The surface that this nanobody covers on its target, a gamma-glutamylcyclotransferase family protein from Pseudidiomarina, is made mostly of loops, with parts of helices and a strand. It offers aromatic rings, exposed backbone and acidic side chains.

Target sequence: MKLETVFVYGSLKRGFQNHALLAQSVAVGDATTKLPYVMLRGPGFPFLLQEHPQCQARPVHGELYAVNPDTLAQLDALEGHPHFYEREPIELVGADGSEHWAWCYFLKDLEVLSDDHQIDAASATYNWQIDYALPLEKRTA

Starting nanobody: EVQLVESGGGLVQAGESLRLSCAASGSLSDFPMMGWYRQPPGKQREGVAAIFGNGGTLYAESVKGRFAISKANAKNTVYLQMNSLRPEDTAVYYCKVIQGNNAYWGQGTQVTVSS

Computed backbone of the complex, before any changes:
């Protein structure tokens, strides 16, 4: 059975509300994207875009997992692939300097972000850990 | 396959309220995203409000404080409460639901707000 590698940066990370989908998967380790991307504040999870005309892209920190085909299908369903999010292969650098290619989910349904949606563009002060590290019982359901 | 039926549209005067309903033929409890979109006359379709699997919501800035999205899982229905309506809210309103690997759209319901 061939394993795929997936990079997770939001609700699938350890300690976040959807991590249980990765409970039987092999944690490869922490990683950072080689190319910069745009992370926007969402309602209890981040939106990730490859680019945005009003926001500066930054390297994204997250976690790598090796997943079997059944788990990948569950992740696709959670993310609404390919209509809500669409996964693309990207390059990552692990904490030990190792280089990886992994699937990463990017927001596809850009219509959900109308021109007048508030965009949190405070890149250096946007603290994913503060916004999304709340105990699961305190996050909206 | 999920079928979506919108209702609750109509002609109203500015300042009045409407409640749109979107009834689904299947369960809504596992959907990653449900939302309302609108197409004003002669313009592109735009997002209005969305509710996600975690219960979080997102609103277009032009409707914040006036519109509220909600879902009733027991009724397989998504609602859009539209208060303090303005003529610029005139549009065909569409319900969208993403379930697994599929996206479903309703046929639309007309909302017309006269001044």
């Amino acid at each position: 059975m061939k394993l795929e590698t997936v990079f997770v940066y939001g609700s699938l990370k350890r300690g976040f509300q959807n991590h249980a989908l990765l409970a039987q998967s092999v944690a490869v380790g922490d990683a950072t994207t080689k190319l910069p991307y745009v992370m926007l504040r969402g309602p209890g999870f981040p939106f990730l875009l490859q680019e945005h005309p009003q926001c500066q892209a930054r390297p994204v920190h997250g976690e790598l997992y090796a997943v079997n085909p059944d788990t990948l299908a569950q992740l696709d369903a959670l993310e609404g692939h390919p209509h809500f999010y669409e996964r693309e292969p990207i390059e990552l650098v692990g904490a030990d300097g190792s280089e990886h290619w992994a699937w990463c989910y990017f927001l596809k349904d850009l219509e959900v972000l109308s021109d007048d949606h508030q965009i949190d563009a405070a890149s250096a002060t946007y603290n994913w850990q503060i916004d999304y590290a709340l105990p699961l019982e305190k996050r909206t359901a | 396959e999920v079928q979506l039926v919108e209702s609750g549209g109509g002609l109203v005067q500015a300042g009045e309220s409407l409640r749109l309903s979107c009834a689904a033929s299947g369960s809504l409890s596992d959907f990653p995203m449900m939302g309302w979109y609108r197409q004003p006359p002669g313009k592109q379709r735009e997002g209005v409000a969305a509710i996600f699997g975690n219960g979080g919501t997102l609103y277009a800035e032009s409707v914040k404080g006036r519109f509220a999205i909600s879902k009733a899982n027991a009724k397989n229905t998504v609602y859009l409460q539209m208060n303090s309506l303005r003529p610029e809210d005139t549009a065909v309103y569409y319900c969208k639901v993403i379930q697994g690997n599929n996206a479903y759209w309703g046929q639309g319901t007309q909302v017309t707000v006269s001044s």

Nanobody residues are numbered sequentially along the chain. All structures and outcomes here are predictions, with no affinity measurement behind them. Each variant is compared with the baseline, the best design up to that point, and every substitution is in the binder.

## N102Y

What does an aromatic ring do at the edge of the interface? N102Y replaces a CDR3 asparagine that only grazes target H83. The substitution is predicted to be damaging, so the starting design remains the baseline. Tyrosine makes the same faint contact, and the contacts do not explain the decline.

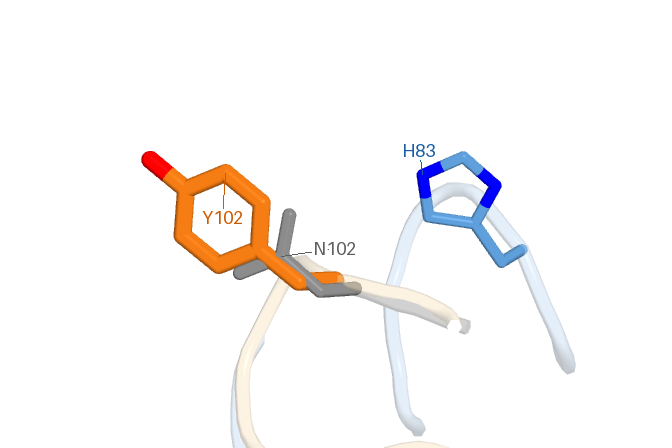
N102Y is shown near target H83, with the old side chain in gray, the new one in orange and target residues in blue. The close-ups each come from a single predicted structure, whose polar contacts are dashed; the text goes by what most predictions agree on, which may be fewer bonds.

## A50F

What happens when a small CDR2 side chain grows? A50F replaces an alanine that has no consistent contact with the target. The predicted effect is strongly positive, and this variant becomes the baseline. The ring rests against target V112, while binder L58 shifts from V112 to target P43 and binder P32 gains contact with target G80 and F84. Phenylalanine probably fills a gap with nonpolar surface, helping the rest of the binder settle.

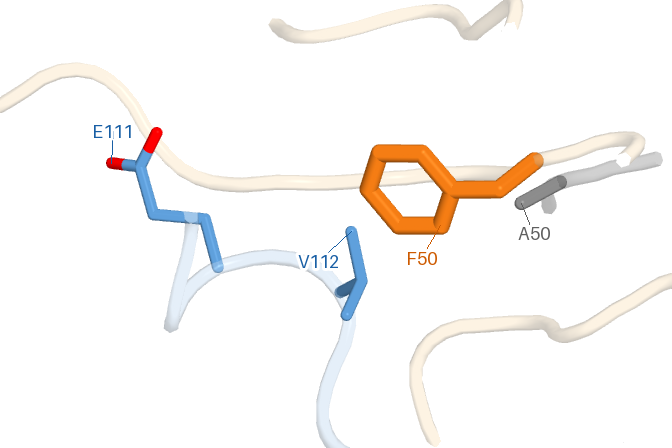
A50F is shown with target E111 and V112.

## F50Y

How much does one hydroxyl matter? F50Y adds it to the ring lying against target V112. It is predicted to be severely damaging, and the baseline keeps F50. Tyrosine reaches target L110 as well as V112, but binder L58 returns to V112 and binder P32 loses target G80 and F84. The hydroxyl may need more room or a polar partner, unsettling the fit elsewhere.

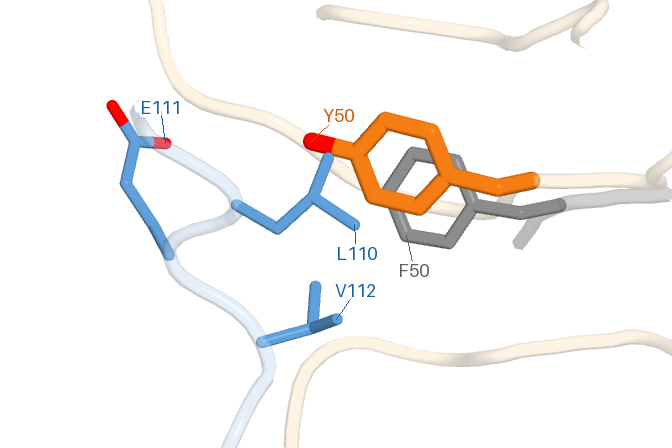
F50Y is shown with target L110, E111 and V112.

## G100P

How does CDR3 respond to a stiffer backbone? G100P replaces a glycine that brushes target A77, G80 and H81. The predicted effect is strongly negative, so glycine stays. Proline only skims H81, binder N101 loses its hydrogen bond to the H81 backbone, and binder P32 leaves target F84. The loop probably needs a shape that proline cannot adopt.

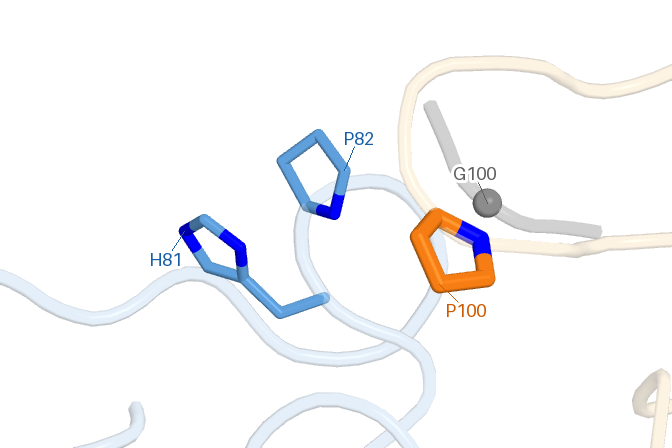
G100P is shown with target H81 and P82, with the old binder laid onto the new pose.

## L58H

Can hydrogen bonds stand in for nonpolar contact? L58H replaces the CDR2 leucine that lies against target P43, F47 and H117. The exchange is predicted to be damaging and is not kept. Histidine hydrogen-bonds to target S114 and H117 and still leans on H117, but gives up P43 and F47; binder N54 also loses target F45. The new bonds, which compete with water, apparently do not repay the lost packing.

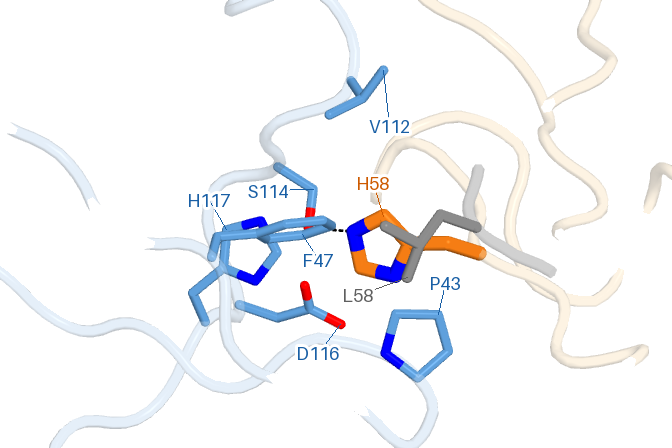
L58H is shown with target P43, F47, S114 and H117 among the surrounding residues.

## L58V

What about a shorter hydrocarbon at the same position? L58V trims the leucine spanning target P43, F47 and H117. Its predicted effect is negative, and the baseline stands. Valine retains only P43, and binder P32 loses target G80. Being nonpolar seems insufficient without the reach to cover this patch.

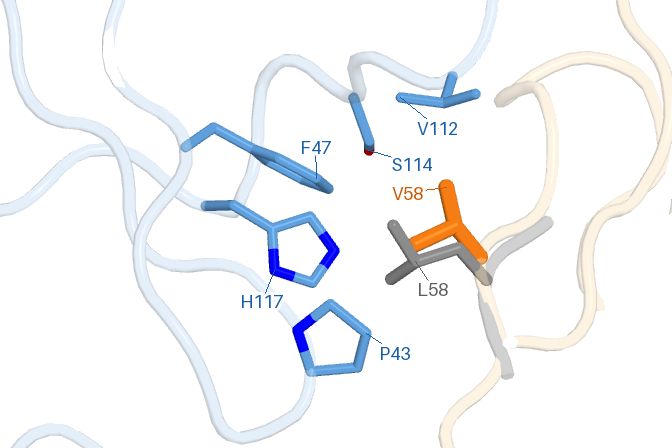
L58V is shown with target P43, F47 and H117 among the surrounding residues.

## I98Q

How does a polar side chain fare in the middle of CDR3? I98Q replaces an isoleucine nestled against target G80, H83 and F84. Glutamine is predicted to be highly damaging, so I98 remains. The variant cannot be placed reliably on the target, leaving its contacts unknown. A plausible reason is that these rings favor a branched hydrocarbon over a flexible amide that is costly to bury.

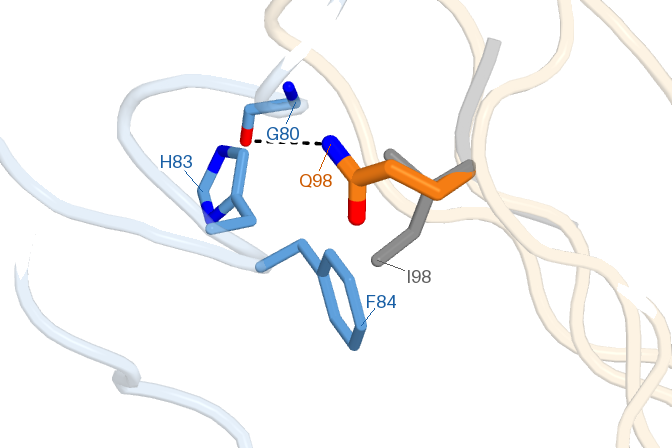
I98Q is shown with target G80, H83 and F84.

## A103V

What comes of a little more bulk later in CDR3? A103V enlarges an alanine that sits against target H83. The predicted effect is negative, and alanine is retained. Valine still meets H83, but binder N101 loses its bond to the target H81 backbone and binder P32 loses target F84. The branch may nudge the loop out of position.

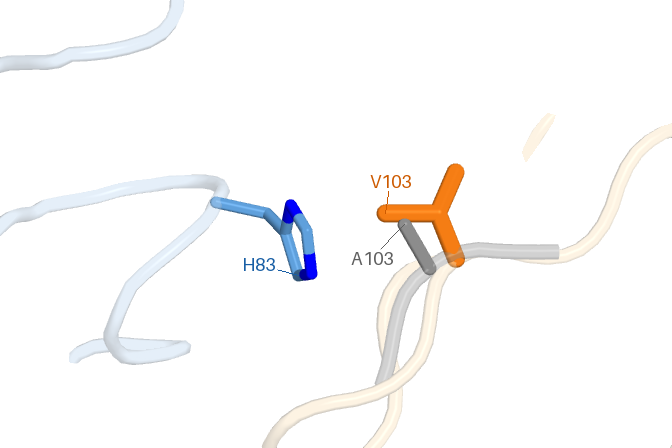
A103V is shown beside target H83.

## L58Y

Does the patch beside CDR2 suit an aromatic residue? L58Y puts tyrosine in place of the leucine touching target P43, F47 and H117. This is predicted to be very damaging, leaving the baseline unchanged. Tyrosine abandons that patch and merely grazes target V112, S114 and D115, while binder P32 loses target F84. Together with histidine and valine, it suggests that the site selects for leucine's size and shape as well as its nonpolar character.

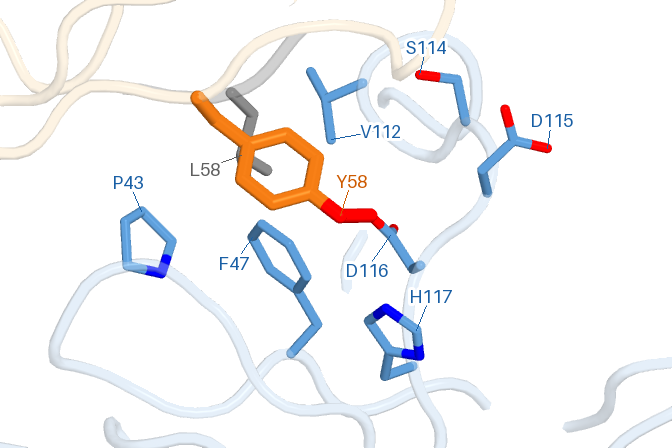
L58Y is shown with nearby target residues including P43, F47, V112, S114, D115 and H117.

## M33W

What does a large ring do in CDR1? M33W replaces a methionine in contact with target F84. The predicted effect is sharply negative, and methionine stays. No dependable binding arrangement emerges, so any explanation is tentative: rigid tryptophan may not fit where a slender, flexible chain does.

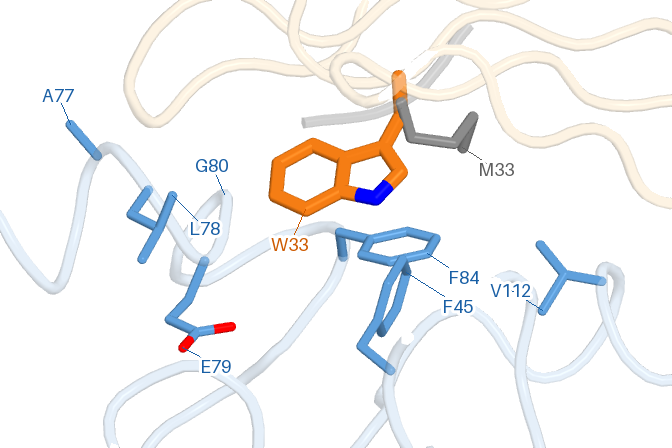
M33W is shown with target F45, F84 and the stretch from A77 to G80 among the surrounding residues.

## M34L

Can a residue matter without touching the target? M34L changes a CDR1 methionine that makes no lasting contact with it. Leucine is predicted to be advantageous and joins F50 in the new baseline. It makes no lasting contact either, so the interface does not explain the gain. This position usually faces a nanobody's core, where leucine might support CDR1 better.

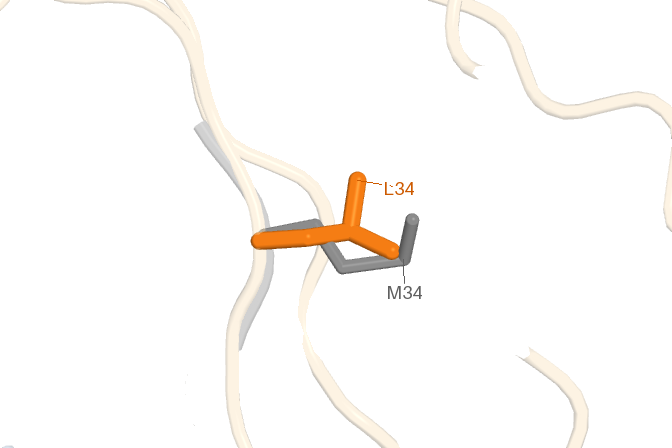
M34L is shown with no target residue close enough to be drawn.

## F50E

How does position 50 take a charge? F50E replaces the ring that, in the current baseline, touches target E111 and V112. The substitution is predicted to be severely damaging and is discarded. The modelled complex is too uncertain to read contacts from. Glutamate probably both removes the nonpolar fit and brings a negative charge toward acidic target D109 and E111.

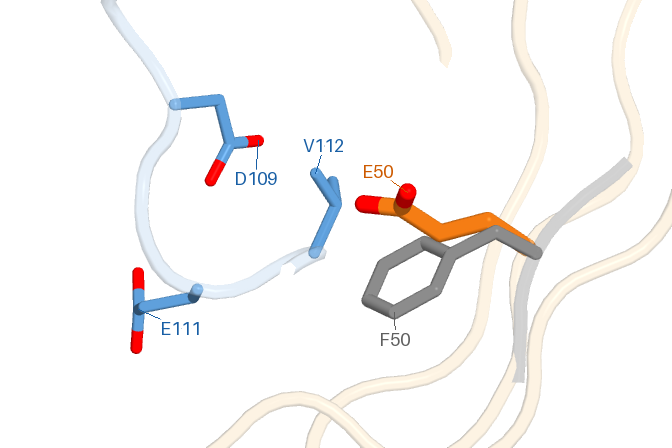
F50E is shown with target D109, E111 and V112, with the variant laid onto the earlier design's pose.

## N102T

What does a small, branched polar residue do at position 102? N102T replaces the asparagine that skims target H83. The predicted effect is negative, so N102 stays. Threonine touches H83 just as lightly, while elsewhere binder E61 comes close to the like-charged target D116. That repulsion may contribute, but tyrosine also fared worse without it, so asparagine may help the loop in a way the contacts do not reveal.

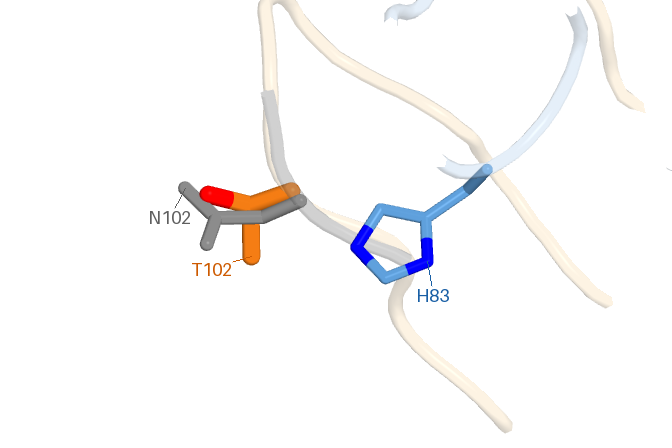
N102T is shown beside target H83.

## F50A

With L34 in place, what does a return to alanine at position 50 do? F50A removes the ring from target E111 and V112. The reversal is predicted to be highly damaging, and the baseline keeps F50. Alanine holds no consistent contact, binder L58 moves back to V112, and binder Y37 loses E111. This supports the inference that phenylalanine fills a space and steadies its neighbors.

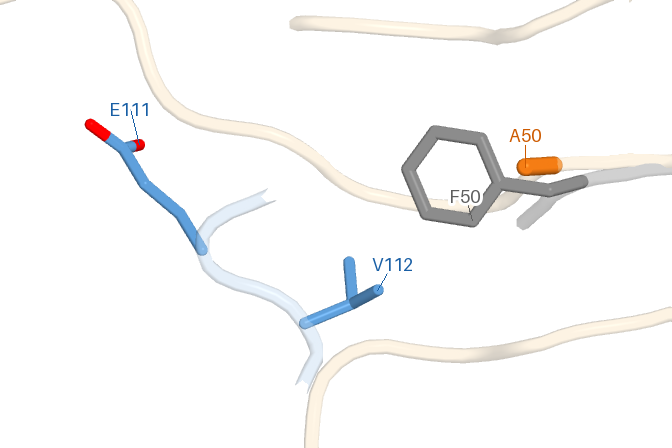
F50A is shown with target E111 and V112.

## K96E

What follows from reversing a charge at the base of CDR3? K96E replaces the lysine that forms a salt bridge with target D109. The predicted effect is strongly negative, so lysine is kept. Glutamate finds no stable partner, and binder Y37 loses both its hydrogen bond to D109 and its contact with target E111. Binder F52 gains target F47, but binder E61 approaches target D116. Turning attraction into repulsion probably pushes the binder off this acidic stretch.

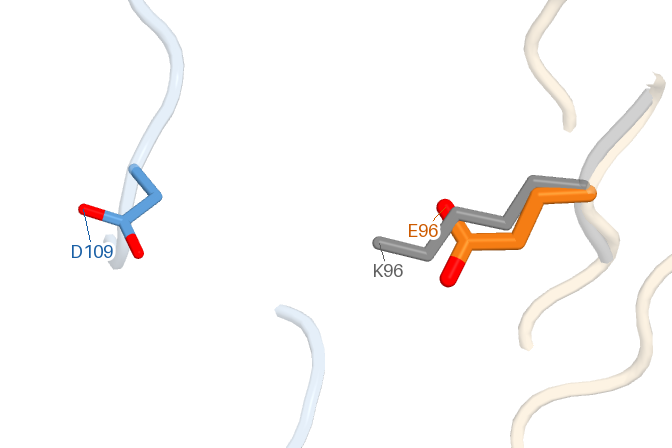
K96E is shown with target D109.

## P32V

How does valine compare with proline in CDR1? P32V replaces a residue that, in this baseline, rests against target G80. It is predicted to be advantageous, and the baseline now carries V32, L34 and F50. Valine touches both G80 and target F84, although binder M33 loses F84. Its branched hydrocarbon, or its freer backbone, may let it sit more closely against this loop.

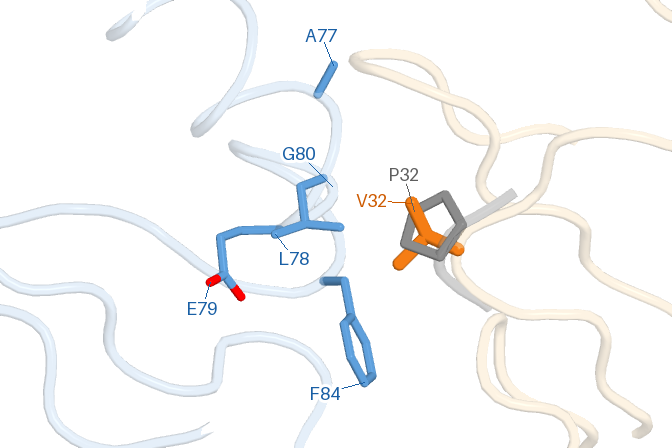
P32V is shown with target A77, L78, E79, G80 and F84.

## N101V

What does the amide at CDR3 position 101 contribute? N101V replaces an asparagine that hydrogen-bonds to the target H81 backbone and, through its own backbone, to target H83. Valine is predicted to be tolerated, with no clear gain or loss, so the baseline keeps N101. The bond to H83 survives, and valine lies against target D76 and H81. This packing appears to offset the lost side-chain bond.

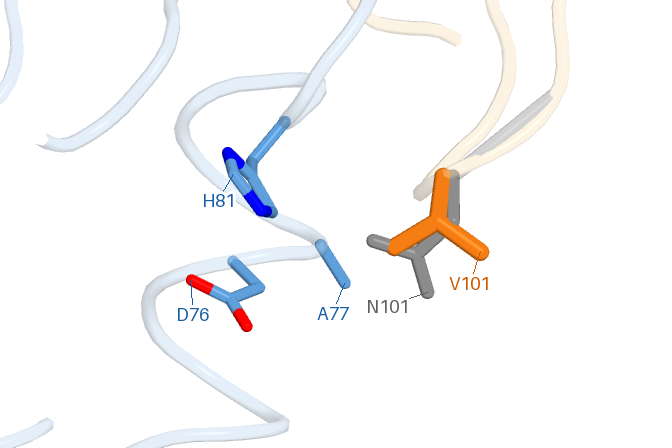
N101V is shown with target D76, A77 and H81.

## N54W

Is a similar trade available in CDR2? N54W replaces an asparagine that hydrogen-bonds to the target P43 backbone and touches target F45. The predicted effect is negative, and asparagine remains. Tryptophan keeps the F45 contact but loses the bond and adds no new partner, which probably accounts for the cost.

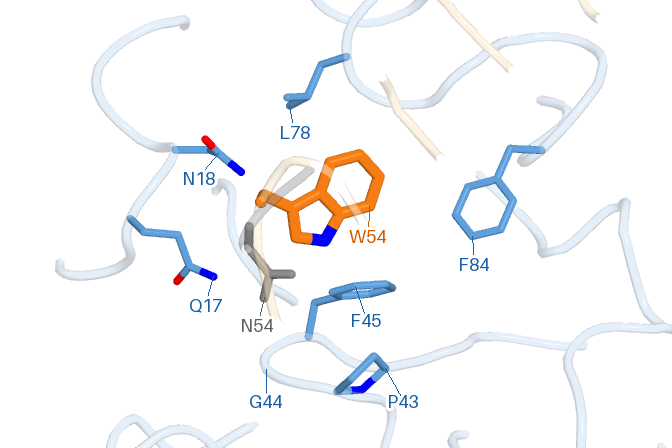
N54W is shown with target P43, G44 and F45 among the surrounding residues.

## What this target wants

The best design carries P32V/M34L/A50F, and its predicted binding is far better than that of the start, with a confidently modelled interface.

Final nanobody: EVQLVESGGGLVQAGESLRLSCAASGSLSDFVMLGWYRQPPGKQREGVAFIFGNGGTLYAESVKGRFAISKANAKNTVYLQMNSLRPEDTAVYYCKVIQGNNAYWGQGTQVTVSS

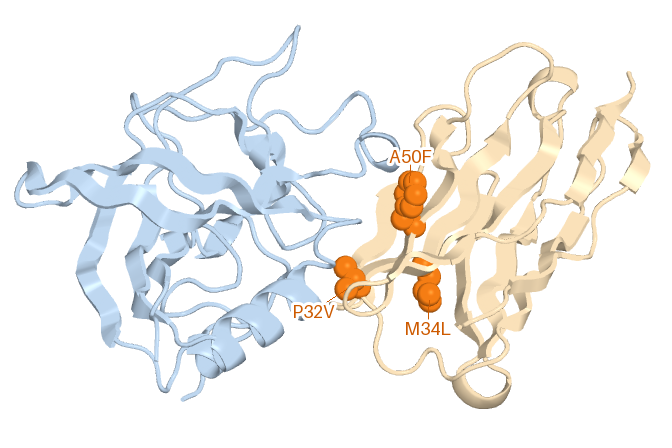
The whole final complex is shown with the target in pale blue, the binder in pale orange and the side chains that differ from the start as orange spheres.

The predictions favor closely fitted nonpolar side chains on the binder: F50 against target V112, L58 across target P43, F47 and H117, I98 against target H83 and F84, and V32 against target G80 and F84. Binder F52, never varied, also covers target P43, F45 and F84. Away from the interface, leucine is preferred to methionine at binder position 34.

They also favor a positive charge facing the target's acidic stretch. Binder K96 pairs with target D109, supported by a hydrogen bond from framework Y37, and framework R45 forms a salt bridge with target E111, though neither framework residue was varied. Binder N54 supplies a useful bond to the target P43 backbone, while position 101 accepts asparagine or valine, both keeping the backbone bond to target H83.

On the binder, the predictions argue against acids at 50 or 96, tyrosine or alanine at 50, histidine, valine or tyrosine at 58, glutamine at 98, and tryptophan at 33 or 54. In CDR3 they favor keeping flexible G100, polar N102 and small A103.